Mutations in an antibody Fv modelled against EMBRYO DEFECTIVE 1674-like

The target was the Solanoideae protein EMBRYO DEFECTIVE 1674-like, or possibly one domain of it: MAEANSFTLSSSFLKQVYLYDWWLIKADIGDGSKRLGVGGFTAKERPDGRVFHSTTIAKRRDTTTLVTVDGITILLSGFINRCRTLQNGFSSEVLKLF

The starting Fv, numbered sequentially along each chain, was: VH: QVQLQESGPGLVKPSETLSLTCTVSGGSKIPFFQYWGWIRQPPGKGLEWIGSIFDLDRTSYNPSLKSRVTISVDTSKNQFSLKMNSMTAADTAVYYCARIDYFYFPNHSSFATDYFQYWGQGTLVTVSS VL: QSALTQPPSVSGAPGQRVAISCTGSSANIGGGNPVHWYQQLPRTAPKLLIYGNDKRPSGVPDRFSGSQSGTSASLVITGLQPEDEADYFCQSDDSRDYSIVFGTGTKVTVL

Predicted starting complex, target first:
Amino acid sequence: MAEANSFTLSSSFLKQVYLYDWWLIKADIGDGSKRLGVGGFTAKERPDGRVFHSTTIAKRRDTTTLVTVDGITILLSGFINRCRTLQNGFSSEVLKLF
Amino acid sequence: QVQLQESGPGLVKPSETLSLTCTVSGGSKIPFFQYWGWIRQPPGKGLEWIGSIFDLDRTSYNPSLKSRVTISVDTSKNQFSLKMNSMTAADTAVYYCARIDYFYFPNHSSFATDYFQYWGQGTLVTVSS
Amino acid sequence: QSALTQPPSVSGAPGQRVAISCTGSSANIGGGNPVHWYQQLPRTAPKLLIYGNDKRPSGVPDRFSGSQSGTSASLVITGLQPEDEADYFCQSDDSRDYSIVFGTGTKVTVL
């Protein structure tokens, strides 16, 4: 049930997305400000793995559930990818929140 | 800026295995999260994606080639490799390695798509007796 | 075969505008997948020219622009120069099998 969106590359049909081996991203919305987003793989078992990137996170429902400004519910599985999150310019302090 | 260089034999006999290596140099360090690909171009013809690898083990292959292709990474040598079994004359082509980057639209959530950010110079592989 | 169709050739005099079409289907461009473009100068490797439909990497002149509408994309070269004589390839992703697909290629000739 983790791949509700298996035949589209567009978020227009998505309601929920499960992310594995996930990381934080800084969304550049073109006004000079940076917003928090999340990226990750939508299938752990698939060898070719697809990557999904969210737009800005609007709210956090709990430690594993985020909602984006475009209405997608992100369900986080497993631990944050610390290395990729730090490479994206986040501090180790931010990692404590996840 | 990242630089890429293919190396390997320019001549392969039919039915044998092609083995190519791409050496990565310039301002980036392997082994952190990098995305690499192989593309080929028969002389005078278009481009064909062979396969890609994210990190060390998340691979994706062209379905028409999948049964005979393996891509791997050797971080200790800053290299990634292509093996292609059962070569035929139809496999004669210039082979390119490339660094892949993800694209996503910042204003909405979507699957990332792939583009080939940096390319090697290419190496001609001829399959002939 | 390639899923994306391009004209085999286009030509123009120096200073003119040329456009290269890239036609796909609902399984790729029409599904919302972005189009990327590559320039291949004679006897050289391809080089990224446009990514994400319309974005130019550093070093690409602003006379190159891209756009996408429906199931098609377009690369436009304004102020055509002799050094623009090259092959141009579009690229997108196939939504059904996740493969990377290239266009058939277009040779631009500067008269």

All structures and binding changes described here were computed, not measured.

Heavy-chain Phe111, which lay against target Thr42, Arg50 and Phe52, was mutated to Leu. The predicted interaction was essentially unaffected, and the starting design remained the template. Leucine lost Thr42 but kept the other two contacts, apparently covering enough of this patch.

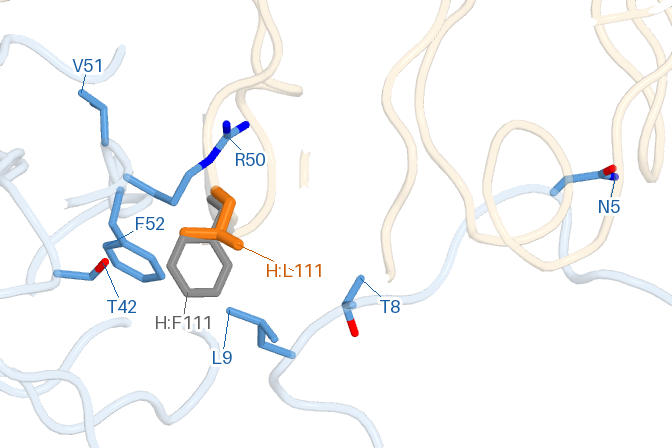
Heavy-chain Phe111 to Leu beside target Thr42, Arg50 and Phe52, with the old side chain gray, the new one orange and target residues blue. Throughout, dashed lines are the polar contacts of just the one model drawn; some don't hold up in repeat predictions, and the text doesn't count them.

Heavy-chain Asn107 to Pro and Ser110 to Asn were combined with light-chain Tyr98 to Ile. Asn107 had grazed target Thr55, Ser110 had hydrogen-bonded backbone to backbone with target His53, and Tyr98 had rested on target Arg50. Bearing these mutations, the binder was predicted to bind far less strongly. No reliable complex emerged, and no single mutation could be blamed.

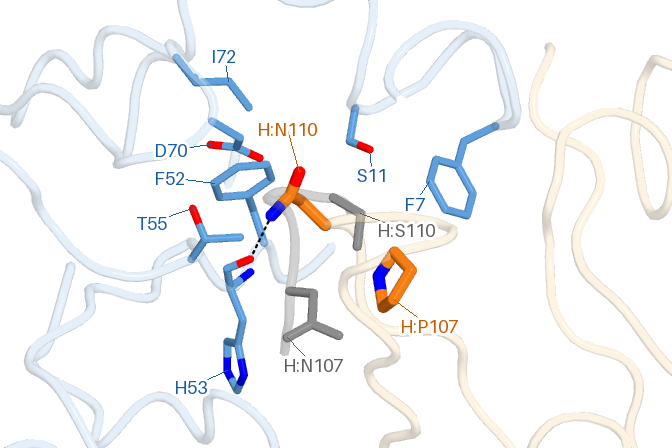
Heavy-chain Ser110 to Asn and Asn107 to Pro near target Phe52, His53 and Thr55.

Heavy-chain Phe32 to Tyr, His108 to Ser and Ala112 to Ser came next. Phe32 had brushed target Gln87, and His108 target His53, Thr55 and Asp70, while Ala112 had packed on target Val51 and bonded to its backbone. Predicted binding was far weaker than the template's, with no dependable placement. A hydroxyl might suit the nonpolar Val51 poorly, but that change was not isolated.

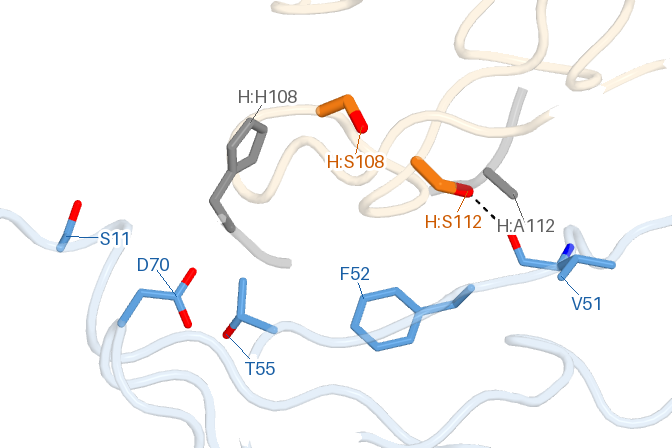
Heavy-chain Ala112 to Ser and His108 to Ser near target Val51, Thr55 and Asp70.

Light-chain Tyr98, lying on target Arg50, was mutated to Leu. The variant was a comparable predicted binder and did not replace the template. Leucine met both Arg50 and target Asp48, suggesting that the aromatic ring was dispensable.

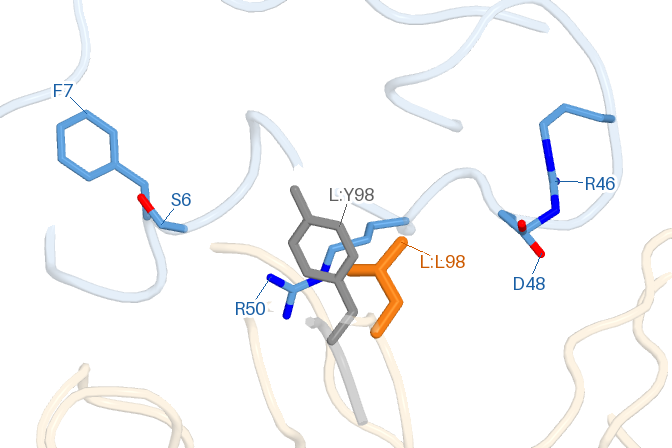
Light-chain Tyr98 to Leu beside target Asp48 and Arg50.

Heavy-chain Phe33 to Gly removed a ring that had leaned on target Arg84. The binding outlook was favorable, and this variant became the template. Glycine hardly reached Arg84. Heavy-chain Asp55, initially close to the like charge of target Asp21, formed a salt bridge with Arg84 in this template, so the ring may have obstructed a better pairing.

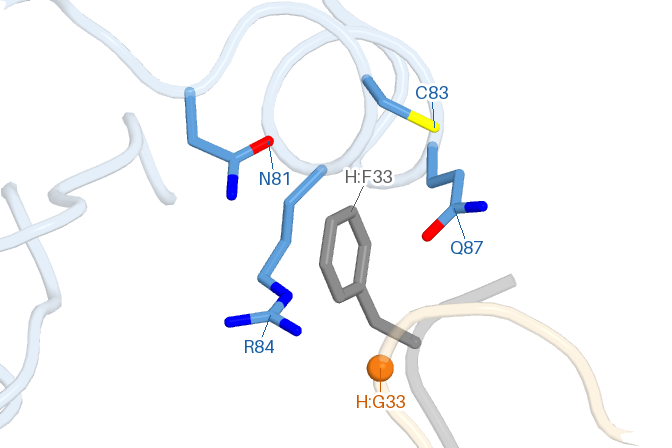
Heavy-chain Phe33 to Gly near target Cys83, Arg84 and Gln87.

Heavy-chain Ser109 was mutated to Tyr. The serine had nestled against target Phe52 and Ser54, hydrogen-bonding to the Thr55 backbone and to Asp70. The modelled interaction suffered. Tyrosine reached target Ser11 and Leu14 but lost those hydrogen bonds, and the binder shifted. New bonds to target Lys44 and Arg46 did not compensate, probably because this site needed a small polar residue.

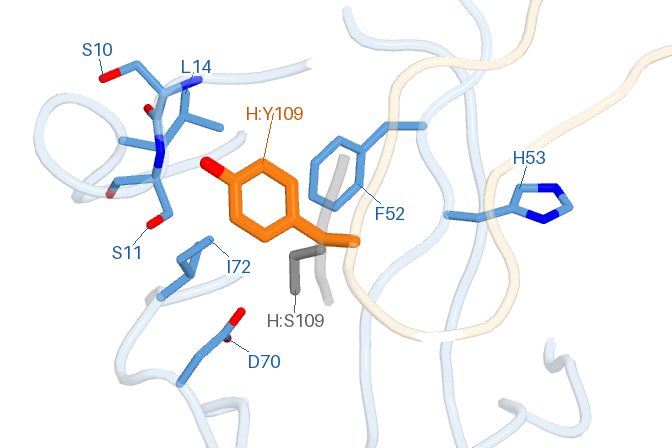
Heavy-chain Ser109 to Tyr among target Ser11, Leu14, Phe52 and Asp70.

Heavy-chain Phe32 to Tyr was paired with light-chain Ser26 to Ala and Gly31 to Met. Phe32 had packed against target Cys83, whereas neither light-chain residue had made steady contact. This binder was expected to bind far less strongly. Tyr32 only skimmed target Asp21, Asn81 and Cys83, and Met31 skimmed target Phe7, Thr8 and Leu9. Both variants carrying Tyr32 had fared badly, though neither tested it alone.

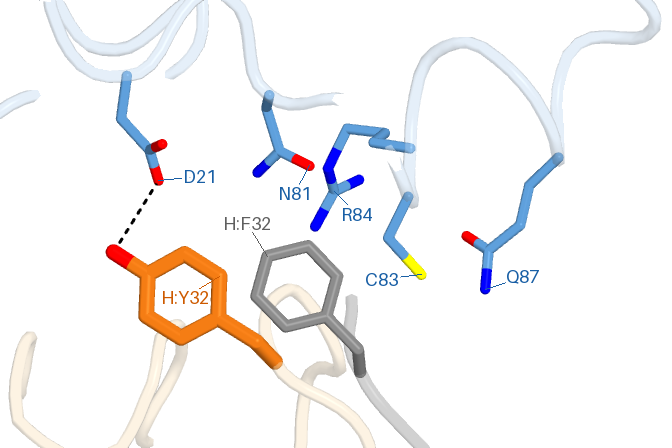
Heavy-chain Phe32 to Tyr near target Asp21, Asn81 and Cys83.

Heavy-chain Phe111, still against target Thr42, Arg50 and Phe52, was mutated to Met. Computed binding was weaker than the template's. All three contacts survived, so they did not explain the loss. Perhaps flexible methionine fitted less firmly than phenylalanine or branched leucine.

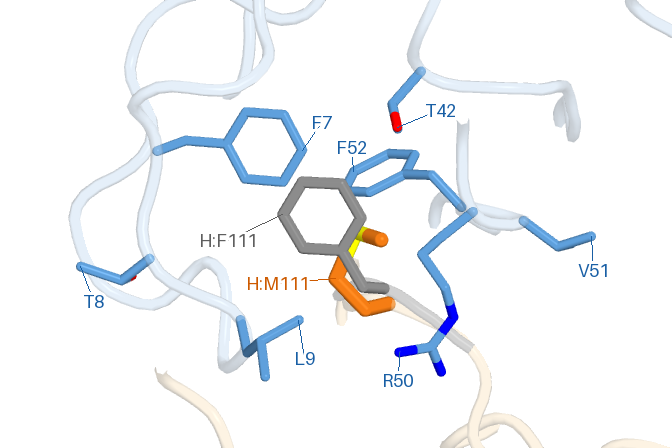
Heavy-chain Phe111 to Met beside target Thr42, Arg50 and Phe52.

Heavy-chain Asp55 to Ser altered the salt-bridge partner of target Arg84. The variant was a far weaker predicted binder. Serine made no lasting contact, and heavy-chain Pro106 lost its backbone hydrogen bond to target Thr55. Removing the negative charge opposite Arg84 was the likeliest cause.

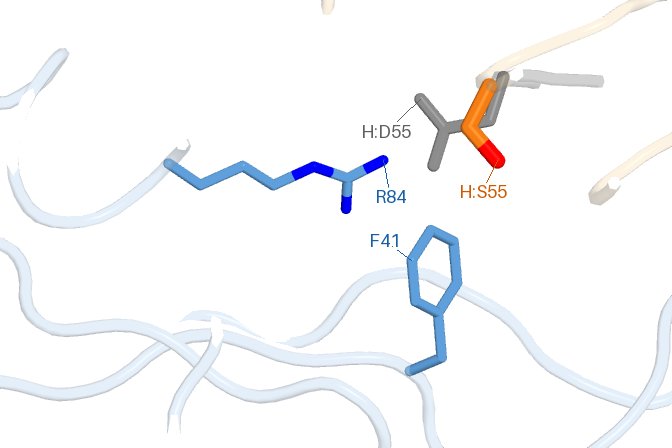
Heavy-chain Asp55 to Ser near target Phe41 and Arg84.

Heavy-chain Thr113, which had no persistent target contact, was mutated to Ile. The binding outlook was strongly negative. Isoleucine made no steady contact either, but the binder moved, gaining contacts at target Gln87 and Arg50 while heavy-chain Tyr102 left target Val51 and Pro106 lost its bond to Thr55. Threonine may have supported the shape of CDR-H3.

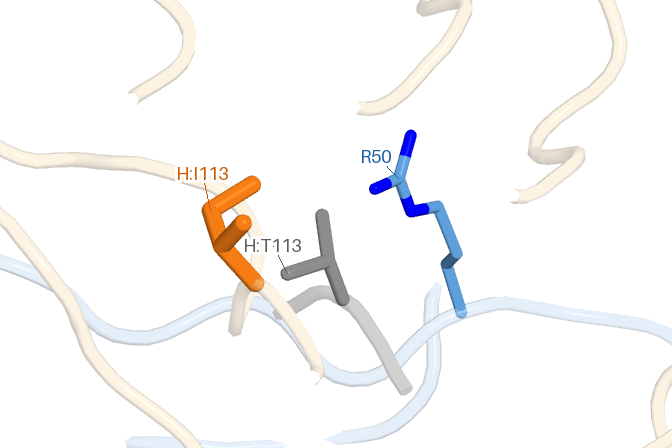
Heavy-chain Thr113 to Ile near target Arg50.

Heavy-chain Asn107, in only glancing contact with target Thr55, was mutated to Gly. The predicted interaction benefited, and the template now carried Gly33 and Gly107. Glycine bonded backbone to backbone with target Asp28, and heavy-chain Arg58 bonded to the target Lys44 backbone, although the Tyr102 contacts with target His53 and the Pro106 bond to Thr55 disappeared. Glycine probably allowed a turn that was difficult for asparagine or the proline tried earlier.

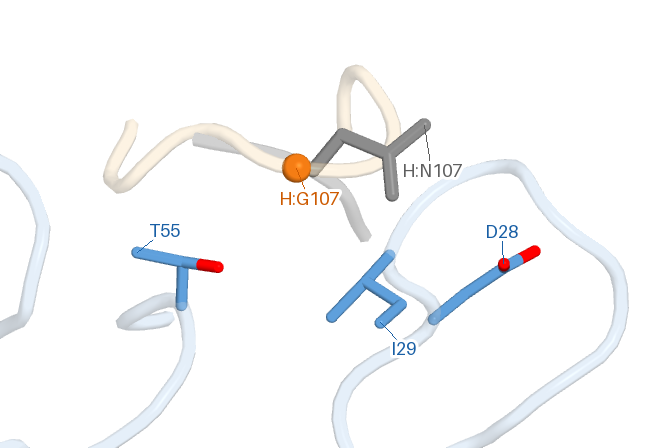
Heavy-chain Asn107 to Gly near target Asp28, Ile29 and Thr55.

Heavy-chain Asp55 to Glu and Ser110 to Tyr were combined with light-chain Tyr98 to Val, at positions that had contacted target Arg84, His53 and Arg50, respectively. The binder was predicted to bind far less strongly. All three contacts persisted, including the salt bridge, while heavy-chain Arg58 lost its bond to target Lys44. The contacts did not identify the costly mutation.

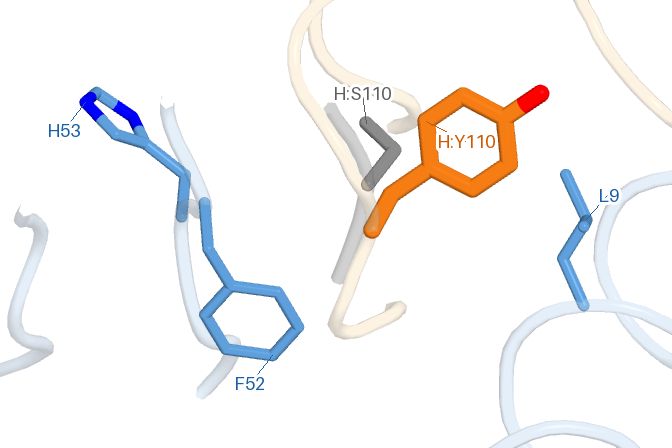
Heavy-chain Ser110 to Tyr near target Leu9, Phe52 and His53.

Heavy-chain Ser110, whose backbone paired with target His53, was mutated to Thr. Modelled binding was weaker than the template's. The hydrogen bond remained, leaving no obvious cause. Since the Asn and Tyr variants had also lost ground, albeit with other mutations, this position may have disfavored side chains larger than serine.

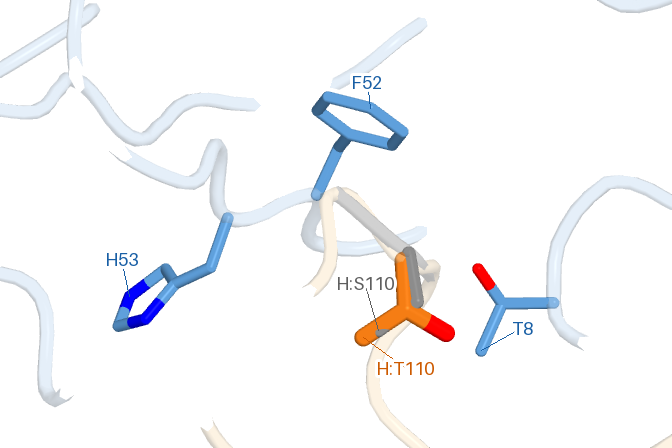
Heavy-chain Ser110 to Thr near target Thr8, Phe52 and His53.

Heavy-chain Ser109, hydrogen-bonded to target Thr55 and Asp70 beside Phe52 and Ser54, was mutated to Met. The variant was a far weaker predicted binder, and no credible complex was obtained. As with tyrosine, a bulky replacement presumably could not reproduce serine's close polar fit.

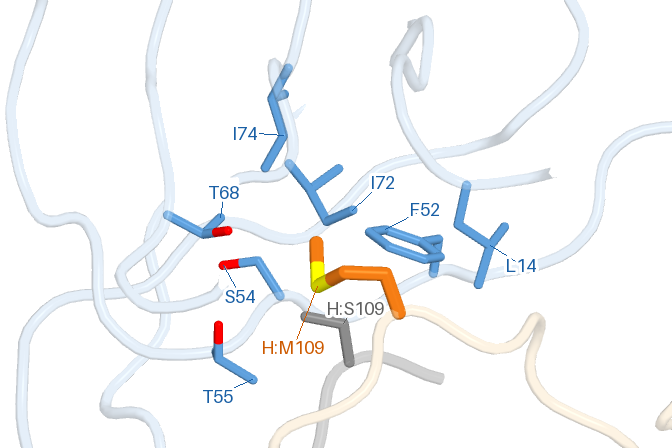
Heavy-chain Ser109 to Met near target Phe52, Ser54 and Thr55.

Heavy-chain Phe32 to Gly, Tyr35 to His and Tyr104 to Asp were made together. Phe32 had packed on target Cys83 and Arg84, with a backbone bond to Gln87. Tyr35 had made no steady contact, and Tyr104 had rested on target His53. The binding outlook was positive, and all three mutations were kept. Gly32 just reached Gln87, His35 made no stable contact, and Asp104 hydrogen-bonded to His53 while still packing against it. The binder shifted, bringing heavy-chain Phe54 onto target Trp23, Tyr102 onto His53 and Arg58 to the Ala43 backbone. Less CDR-H1 bulk and the new hydrogen bond could both have helped, but their effects were inseparable.

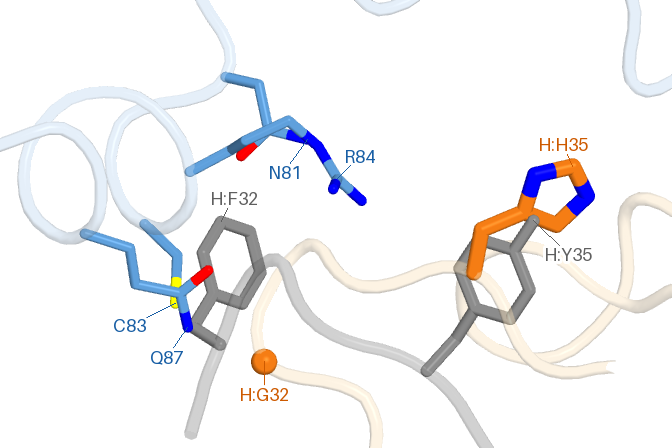
Heavy-chain Phe32 to Gly and Tyr35 to His near target Cys83, Arg84 and Gln87.

That variant was the best overall, with a confidently modelled interface and far better predicted binding than the start. It carried heavy-chain Phe32 to Gly, Phe33 to Gly, Tyr35 to His, Tyr104 to Asp and Asn107 to Gly.

Its sequence was: VH: QVQLQESGPGLVKPSETLSLTCTVSGGSKIPGGQHWGWIRQPPGKGLEWIGSIFDLDRTSYNPSLKSRVTISVDTSKNQFSLKMNSMTAADTAVYYCARIDYFDFPGHSSFATDYFQYWGQGTLVTVSS VL: QSALTQPPSVSGAPGQRVAISCTGSSANIGGGNPVHWYQQLPRTAPKLLIYGNDKRPSGVPDRFSGSQSGTSASLVITGLQPEDEADYFCQSDDSRDYSIVFGTGTKVTVL

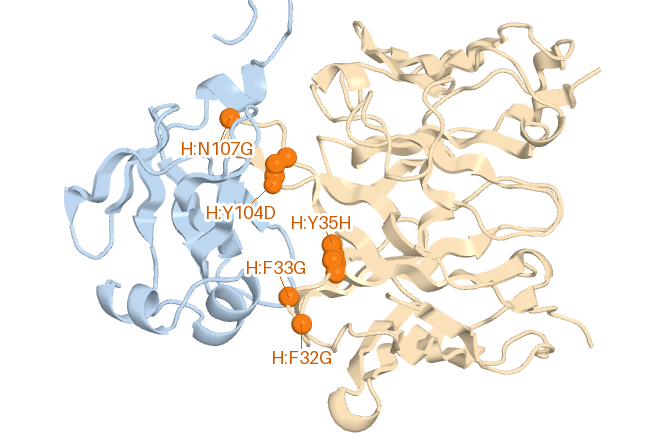
The final complex, with the target pale blue, the binder pale orange and the side chains that differ from the start as orange spheres.

The predictions favored a CDR-H3 whose backbone paired with target Val51 and His53 through heavy-chain Ala112 and Ser110. That loop did best with a small hydrogen-bonding serine at 109 for target Thr55 and Asp70, glycine at 107 for target Asp28, and phenylalanine, or comparably leucine, at 111 over target Arg50 and Phe52. Light-chain position 98 accepted tyrosine or leucine against Arg50.

In heavy-chain CDR-H2, the favored design set aromatic Phe54 against target Trp23 and Phe41, and matched charges: Asp55 with target Arg84, Asp57 with target Arg46, and Arg58 with target Asp21. Of these, only Asp55 was tested by mutation. The predictions argued against removing its charge and, also in the heavy chain, against a bulky ring at 33, larger side chains at 109 or 110, methionine at 111 and isoleucine at 113.